The site on this Pseudomonadota glycosyltransferase poses a mixed chemical problem. A nanobody has to pair with an exposed strand, cover a hydrophobic patch beside it, and accommodate the acidic, basic and polar side chains of the surrounding helices and loops. All structures and binding outcomes here come from computation, not measurement.

Target sequence: MNIFQIFISDEGEKDVVFSPYLEMAINSVKSSIPHTSHHIYSHQELREWIQHEYGNEILQAFDKLIPYAFKADLARYLLLYKFGGWYFDISVRVLNGVNVGNDIDFITFFDMPLYSKVSYACNNAIIYSKAKSIILEDTINEVLKNIANENYGKSVLAPTGPICLGKFVAKHTEKLNIHTGLFTELTPSYPNKNRGFVLDNGILFALHKPGNIGGDLTQLGAKGTNNYGELYRVRNIYNKNIHLPNDLILNYNI

Starting nanobody: QVQLVESGGGLVRPGGSLRLSCAASGSTASIDAMGWYRQAPGKQRELVARITYGGSTNYADSVKGRFTISRDNAKNAVYLQMNSLKPEDTAVYYCNAEPSFPGRASYWGQGTQVTVSS

Predicted structure:
């Protein structure tokens, strides 16, 4: 069982020093989830891995994304497609272990409909997948199409995020053994709305990062990140100097 | 950034036991697996036992049932209990720690000699 996490910052070429909160969150994943390997990819390591595994055009698509959270969205799908296993955002605190049976193809969590404005969005902060999942293949190809066409969709969640993933989870629900929990507000009446991930058996699996920081982790002590919500609002999520084929799709000769 | 200090090697008779210890200093967040490798004279260094932060273990076939790896995450320490020792277990034993960042070099201890001899 592989565990993948991603931390993209401007400081990615040296040993990363995590804040006490992020260290606690990373250790919660390592201690709670049975695994044979745990990998944290920095920006430079992702670029090198993507070029080696998928080639220069997929790397250029990755580089065309400006928000680090959007880069991390594409990269988590690519890692899980290649290797299978678990992905966790670096800021997620896992509270309970879970054993994944060999019959389970995919684990995801419905995103909150009041915020996503769609019925099918799946929060991508936590994903389990078998290798070569058709869900992730379709998701990656839609992300590549969105990048190549500079498509913003109707919300910040659409180009690479929960709306894109959730579409293809829904498409394959009858053919695959998919376990879908809930990403939900635990204290909806309080100002700082604590949020958590509830498994389909009702167990509170993990806690979301605190606050409303929109992918910028500076309140958690991270350095050299950017704000994807602000970049989306000002229409600056794509590097216009990088041009891609309109028909770019995932490598098929693995 | 991470230092590994081994202890517990020595001379023991066949059928005897030894316990190796390795303590890591530094941040544990960027380290997952720790373990032991060994190198006999004229041979390549080989994996003996490996344990992840979460407790998942791997053993070389030659030591299964005789050696037990364990870990104390609060102390950043890993232990190798070696029972039913054989002369072919004679080697320098190295503590190893694997970084969570892919492609980065492992951390190694200086090694501790284990000799199994009449």
């Amino acid at each position: 069982m592989n565990i993948f996490q991603i931390f993209i910052s401007d400081e990615g070429e040296k040993d990363v020093v995590f804040s006490p909160y992020l260290e606690m969150a990373i250790n919660s994943v390592k201690s709670s989830i049975p695994h044979t390997s745990h990998h944290i990819y920095s920006h430079q390591e992702l670029r090198e891995w993507i070029q080696h595994e998928y080639g220069n055009e997929i790397l250029q698509a990755f580089d065309k994304l400006i928000p680090y959270a959007f880069k991390a969205d594409l990269a988590r799908y690519l890692l899980l497609y290649k290797f299978g296993g678990w992905y966790f955002d670096i800021s997620v605190r896992v509270l309970n272990g879970v054993n994944v049976g060999n019959d389970i193809d995919f684990i995801t969590f419905f995103d909150m409909p009041l915020y996503s404005k769609v019925s099918y969005a799946c929060n991508n902060a936590i994903i389990y997948s078998k290798a070569k999942s058709i869900i992730l293949e379709d998701t990656i190809n839609e992300v590549l199409k969105n990048i190549a066409n500079e498509n913003y969709g109707k919300s910040v969640l659409a180009p690479t995020g929960p709306i894109c993933l959730g579409k293809f989870v829904a498409k394959h629900t009858e053919k695959l053994n998919i376990h879908t929990g809930l990403f939900t507000e635990l204290t909806p009446s309080y100002p700082n709305k604590n949020r958590g991930f509830v498994l389909d058996n009702g167990i509170l699996f993990a806690l979301h990062k605190p606050g409303n920081i929109g992918g910028d982790l500076t309140q958690l002590g991270a350095k050299g990140t950017n704000n994807y919500g602000e970049l989306y609002r000002v229409r600056n999520i794509y590097n216009k100097n990088i041009h891609l084929p309109n028909d770019l799709i995932l490598n098929y000769n693995i | 950034q991470v230092q590994l200090v081994e202890s517990g090697g020595g001379l023991v008779r066949p059928g005897g036991s030894l316990r190796l210890s390795c303590a890591a200093s530094g941040s544990t967040a960027s380290i997952d697996a720790m373990g032991w490798y060994r190198q006999a004279p004229g041979k390549q260094r080989e994996l003996v036992a490996r344990i992840t932060y979460g407790g998942s273990t791997n053993y070389a076939d030659s030591v299964k049932g005789r050696f037990t790896i364990s870990r104390d995450n609060a102390k950043n320490a890993v232990y190798l209990q070696m029972n039913s020792l054989k002369p072919e277990d004679t080697a320098v034993y190295y503590c190893n720690a694997e970084p969570s960042f892919p492609g980065r070099a492992s951390y190694w201890g200086q090694g501790t000699q284990v000799t199994v001899s009449s």

Numbering runs sequentially along each chain and follows no antibody scheme. At the start, the nanobody's CDR1 and CDR2 lie against target Lys30 and His35, while CDR3 pairs with the backbone of target Ile40. Each candidate is made from, and compared with, the working design, the best so far.

The first candidate has aspartate in place of Thr28, and predicted binding is much weaker. This CDR1 threonine only grazes target Lys30, yet the variant cannot be placed reliably. The acid might be repelled by target Glu23, but the contacts do not settle it.

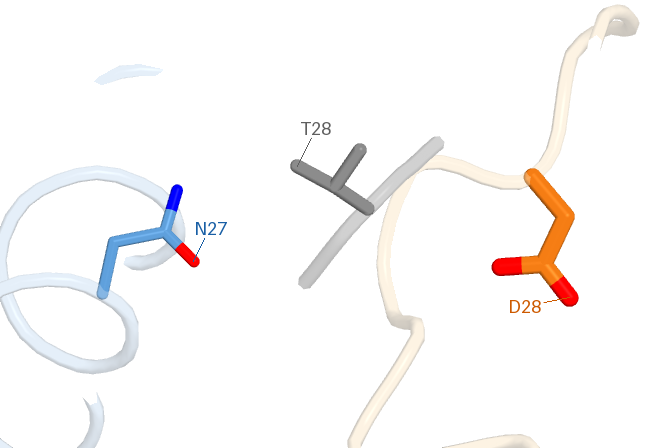
Aspartate in place of Thr28, overlaid on the earlier pose near target Asn27, with the old side chain gray, the new one orange and target residues blue. Here and below, any dashes link polar atoms that lie close in one sampled model; only those that persist from model to model count as bonds in the text.

With glutamate in place of both Arg50 and Thr52, and arginine in place of Phe101, predicted binding is far weaker. In CDR2, Arg50 hydrogen-bonds to the backbone of target Thr36, and Thr52 rests on target His35. In CDR3, Phe101 lies against target Val16, Phe18, Ile40 and Glu45. No convincing pose remains. A charge in that largely hydrophobic patch is plausibly costly, though the mutations cannot be separated.

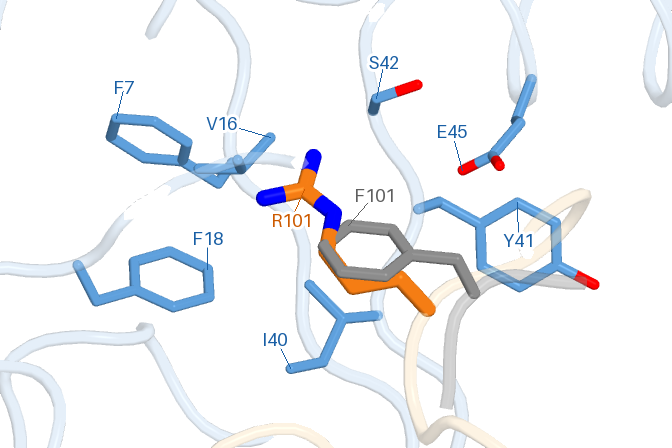
Arginine in place of Phe101, overlaid on the earlier pose among target Val16, Phe18, Ile40 and Glu45.

Aspartate in place of Gly54 gives much weaker predicted binding. The CDR2 glycine just brushes target Lys30, Ser31 and His35, and the variant has no dependable pose. There may be no room for a side chain, or the turn may need glycine's flexibility.

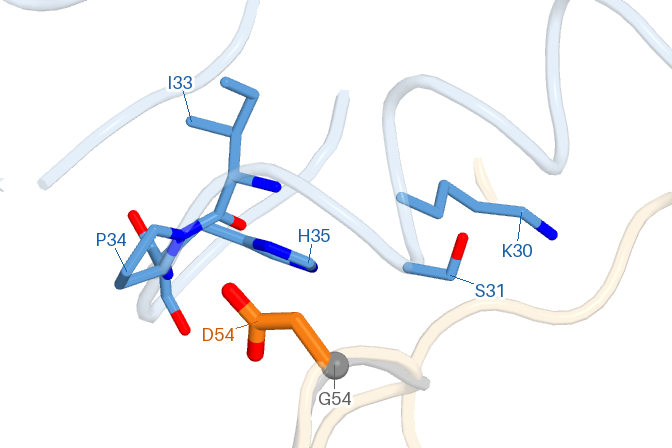
Aspartate in place of Gly54, overlaid on the earlier pose near target Lys30, Ser31 and His35.

Predicted binding is also far weaker with arginine in place of Tyr53. The ring lies on the target helix at Asn27, Lys30 and Ser31, and without it the docking becomes uncertain. Arginine probably gives up a flat packing surface while bringing positive charge close to the lysine.

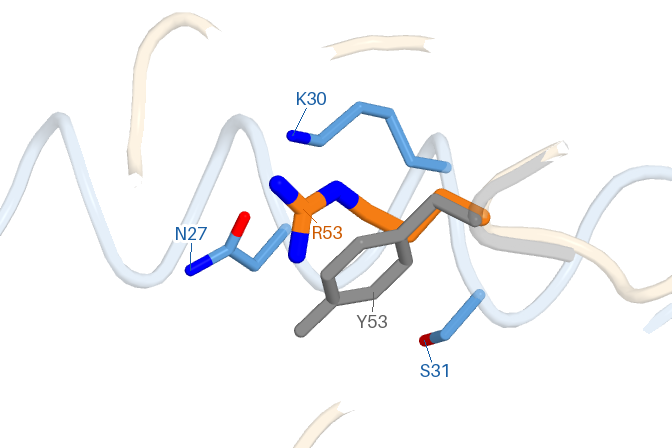
Arginine in place of Tyr53, overlaid on the earlier pose against target Asn27, Lys30 and Ser31.

The next candidate combines proline in place of Ala33, asparagine in place of Thr52 and arginine in place of Gly103, and predicted binding is stronger. Where threonine only packed against target His35, the Asn52 amide hydrogen-bonds to its backbone. Arg103 forms a salt bridge with target Glu48, whereas the glycine had no lasting contact. Position 33 stays off the target. Binder Ala29 gains contacts with target Glu23 and Ile26, while binder Asp32 stops packing on target His38. The new polar pairs could explain the gain, but none is tested alone. All three mutations enter the working design.

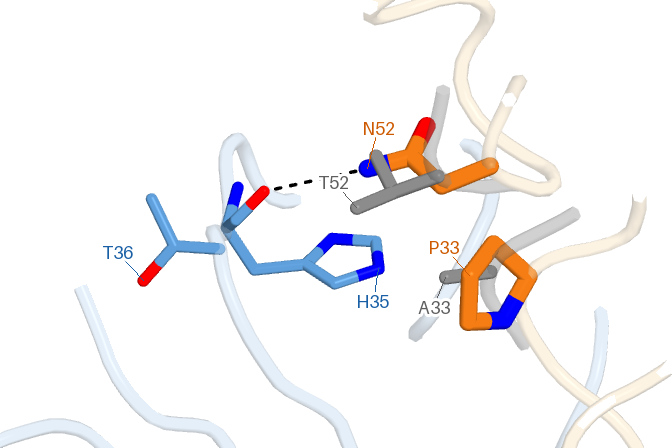
Asparagine in place of Thr52 and proline in place of Ala33, with target His35 and Thr36.

Isoleucine in place of Ser30 makes predicted binding much weaker. This CDR1 serine has no persistent target contact, so lost interactions do not explain why the pose becomes unreliable. A bulky branched side chain may distort the loop.

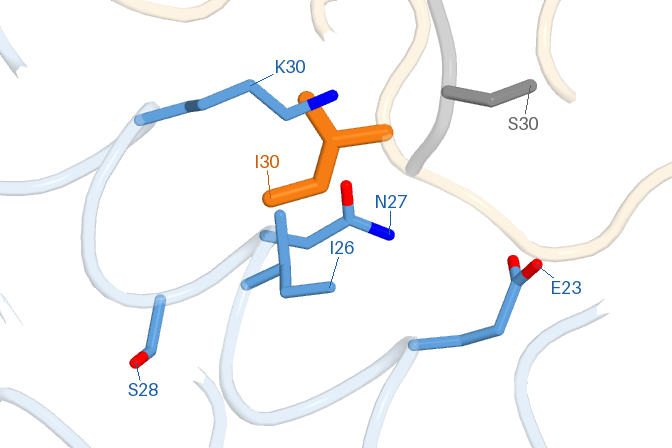
Isoleucine in place of Ser30, overlaid on the earlier pose near target Glu23, Ile26, Asn27 and Lys30.

When isoleucine in place of Ser30 comes with arginine in place of Pro102 and asparagine in place of Arg104, predicted binding is again far weaker. In the working design, Pro102 packs against target His39 and Tyr41, and Arg104 hydrogen-bonds to the backbone of target Glu13 and Lys14. No clear pose emerges, but isoleucine does that alone, so we learn little about the CDR3 mutations.

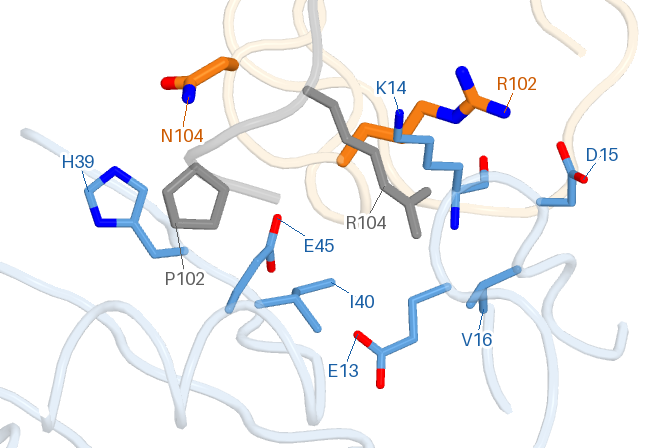
Asparagine in place of Arg104 and arginine in place of Pro102, overlaid on the earlier pose near target Glu13, Lys14, His39 and Glu45.

With proline in place of Ala105, predicted binding is much stronger. Neither residue holds a contact with the target. Binder Pro102 now packs against target Glu45, while CDR1 loses hydrogen bonds to target Glu23 and Lys30. That exchange hardly explains so large a gain; proline may instead stiffen CDR3 in a shape that suits the site. Pro105 joins the working design.

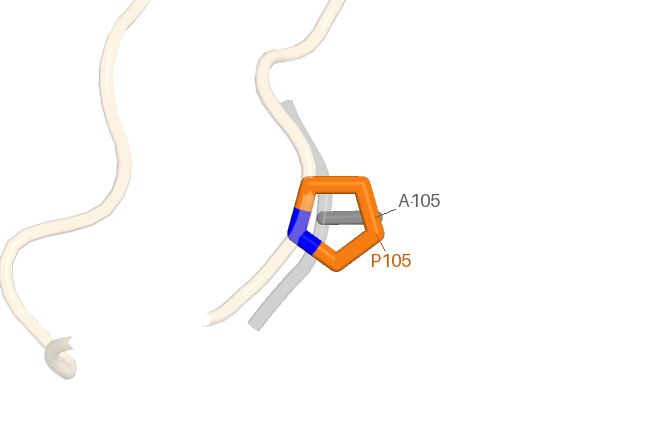
Proline in place of Ala105, with no target residue close enough to be drawn.

Phenylalanine in place of Asn52, arginine in place of Pro102 and serine in place of Arg104 together give far weaker predicted binding. Phe52 trades the hydrogen bond to target His35 for packing on His35 and Thr36. Arg102 lies against target His39, leaving Tyr41 and Glu45. Arg104 forms a salt bridge with target Glu45 in the working design, and serine cannot replace it. Binder Phe101 also leaves that glutamate, so disengagement from it may be a shared cost.

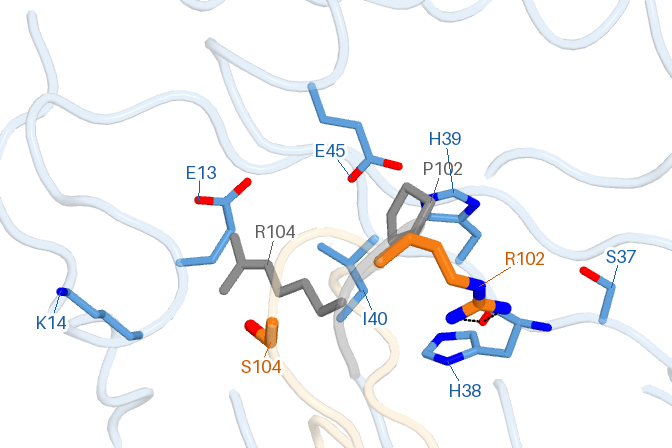
Arginine in place of Pro102 and serine in place of Arg104, near target Glu13, His39 and Glu45.

Glutamate in place of Arg104, on its own, leaves predicted binding much weaker. The salt bridge to target Glu45 disappears, the new acid only skims target Glu13 and Lys14, and binder Pro102 slips from target Glu45 toward His39. This acidic neighborhood seems to favor a positive charge, although reversal may cost more than simple removal.

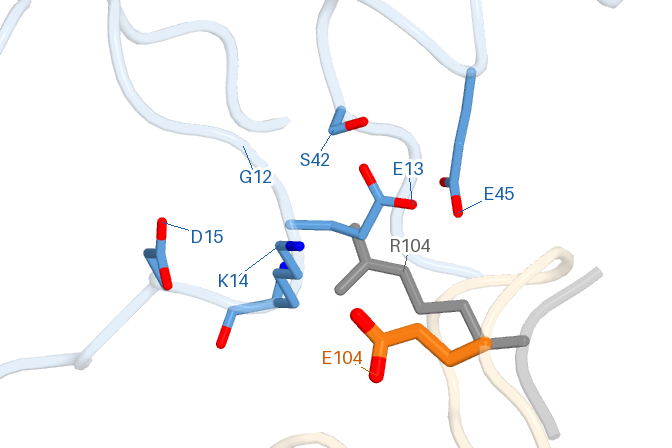
Glutamate in place of Arg104, near target Glu13, Lys14, Asp15 and Glu45.

For glutamine in place of Ser100, predicted binding is far weaker. Serine packs against target His38 and Ile40, hydrogen-bonds to His38 and pairs backbones with Ile40. Glutamine keeps those bonds and adds one to target Lys30, but no longer packs on His38. Binder Asp32 and Asn52 both lose their bonds to target His35, suggesting that the longer side chain displaces the neighboring loops.

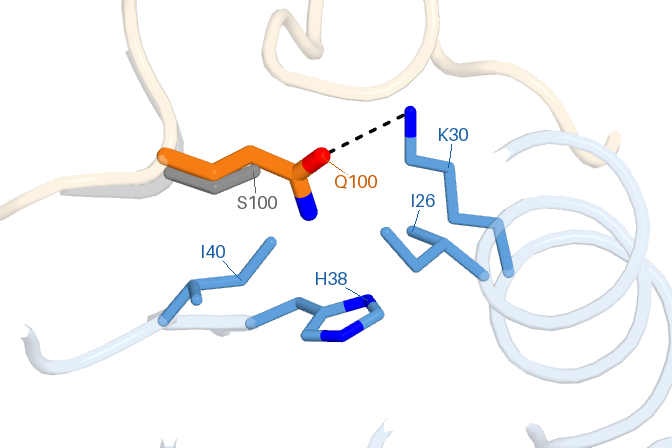
Glutamine in place of Ser100, among target Ile26, Lys30, His38 and Ile40.

Another candidate carries phenylalanine in place of Tyr53, threonine in place of Ser100 and serine in place of Arg103; its predicted binding is much weaker. Phe53 keeps the helix packing but lacks tyrosine's hydrogen bond to target Asn27. Thr100 holds target Ile40 but loses His38. Arg103 by now only grazes target Glu48, and its replacement hydrogen-bonds to target Glu45, while binder Arg104 loses its salt bridge there. Regained CDR1 bonds evidently do not compensate, and the blame cannot be divided.

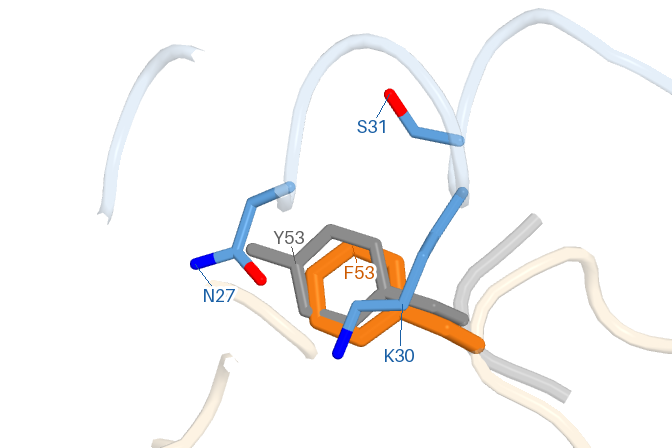
Phenylalanine in place of Tyr53, against target Asn27, Lys30 and Ser31.

Predicted binding is far weaker with lysine in place of Ser27, threonine in place of Ser30 and tryptophan in place of Tyr107. Lys27 exchanges a hydrogen bond to the backbone of target Val16 for a salt bridge with target Asp15. Thr30 packs on target Phe18, which serine only brushed, and position 107 stays clear of the target. Binder Ser100 loses its packing on target His38. These modest changes leave the size of the loss unexplained, though threonine, like isoleucine, branches close to the backbone.

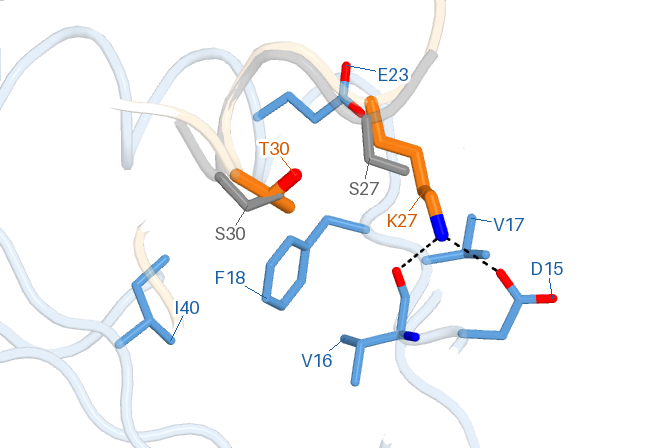
Lysine in place of Ser27 and threonine in place of Ser30, near target Asp15, Val16 and Phe18.

Aspartate in place of Ala29, isoleucine in place of Ser100 and glycine in place of Arg104 make predicted binding much weaker, with no trustworthy pose. Ala29 sits against target Glu23 and Ile26, an awkward spot for an acid. Isoleucine cannot make serine's side-chain bond to target His38, and glycine cannot form the salt bridge with target Glu45. Any of these could be responsible.

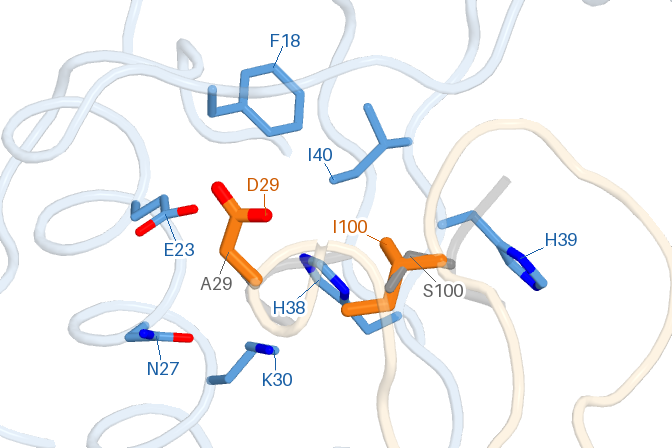
Isoleucine in place of Ser100 and aspartate in place of Ala29, overlaid on the earlier pose near target Glu23, Lys30, His38 and Ile40.

With aspartate in place of Asn52, tyrosine in place of Phe101 and alanine in place of Pro102, predicted binding is far weaker. Asp52 loses the bond to target His35, perhaps because a carboxylate cannot donate one. Tyr101 keeps the hydrophobic patch and reaches target Phe7 and Glu13, but leaves Glu45. Ala102 now pairs backbones with target Ile40, while binder Ser100 loses its bond to target His38 and binder Arg104 its salt bridge. CDR3 appears to shift along the strand, though no single cause is isolated.

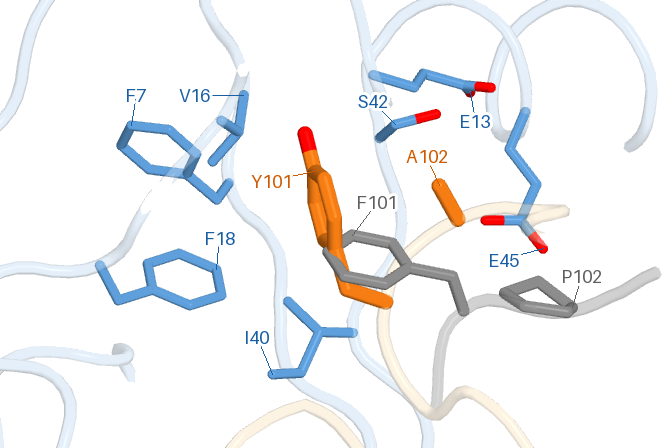
Tyrosine in place of Phe101 and alanine in place of Pro102, among target Phe7, Glu13, Val16, Phe18 and Ile40.

The best design overall carries Pro33, Asn52, Arg103 and Pro105. Its modelled interface is confident, and its predicted binding is much stronger than at the start.

Final nanobody: QVQLVESGGGLVRPGGSLRLSCAASGSTASIDPMGWYRQAPGKQRELVARINYGGSTNYADSVKGRFTISRDNAKNAVYLQMNSLKPEDTAVYYCNAEPSFPRRPSYWGQGTQVTVSS

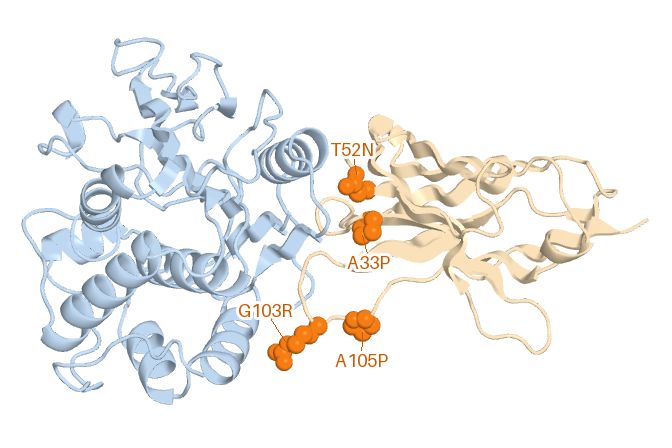
The final complex, with the target pale blue, the nanobody pale orange and side chains that differ from the start as orange spheres.

For this target, the predictions favor a CDR3 with a small serine at 100 against target His38 and Ile40, a positive arginine at 104 for target Glu45, and a loop-constraining proline at 105. In CDR2 they favor an aromatic ring at 53 on the target helix and glycine at 54. Less certainly, since these positions change only in combination, they favor phenylalanine at 101 in the hydrophobic patch, proline at 102 against target Tyr41, a hydrogen-bond donor at 52 for target His35, and alanine at 29 against target Ile26. They disfavor acids at binder positions 28, 54 and 104, arginine at 53, larger side chains at 30 and 100, and new contacts gained at the expense of those with target His35, His38 and Glu45.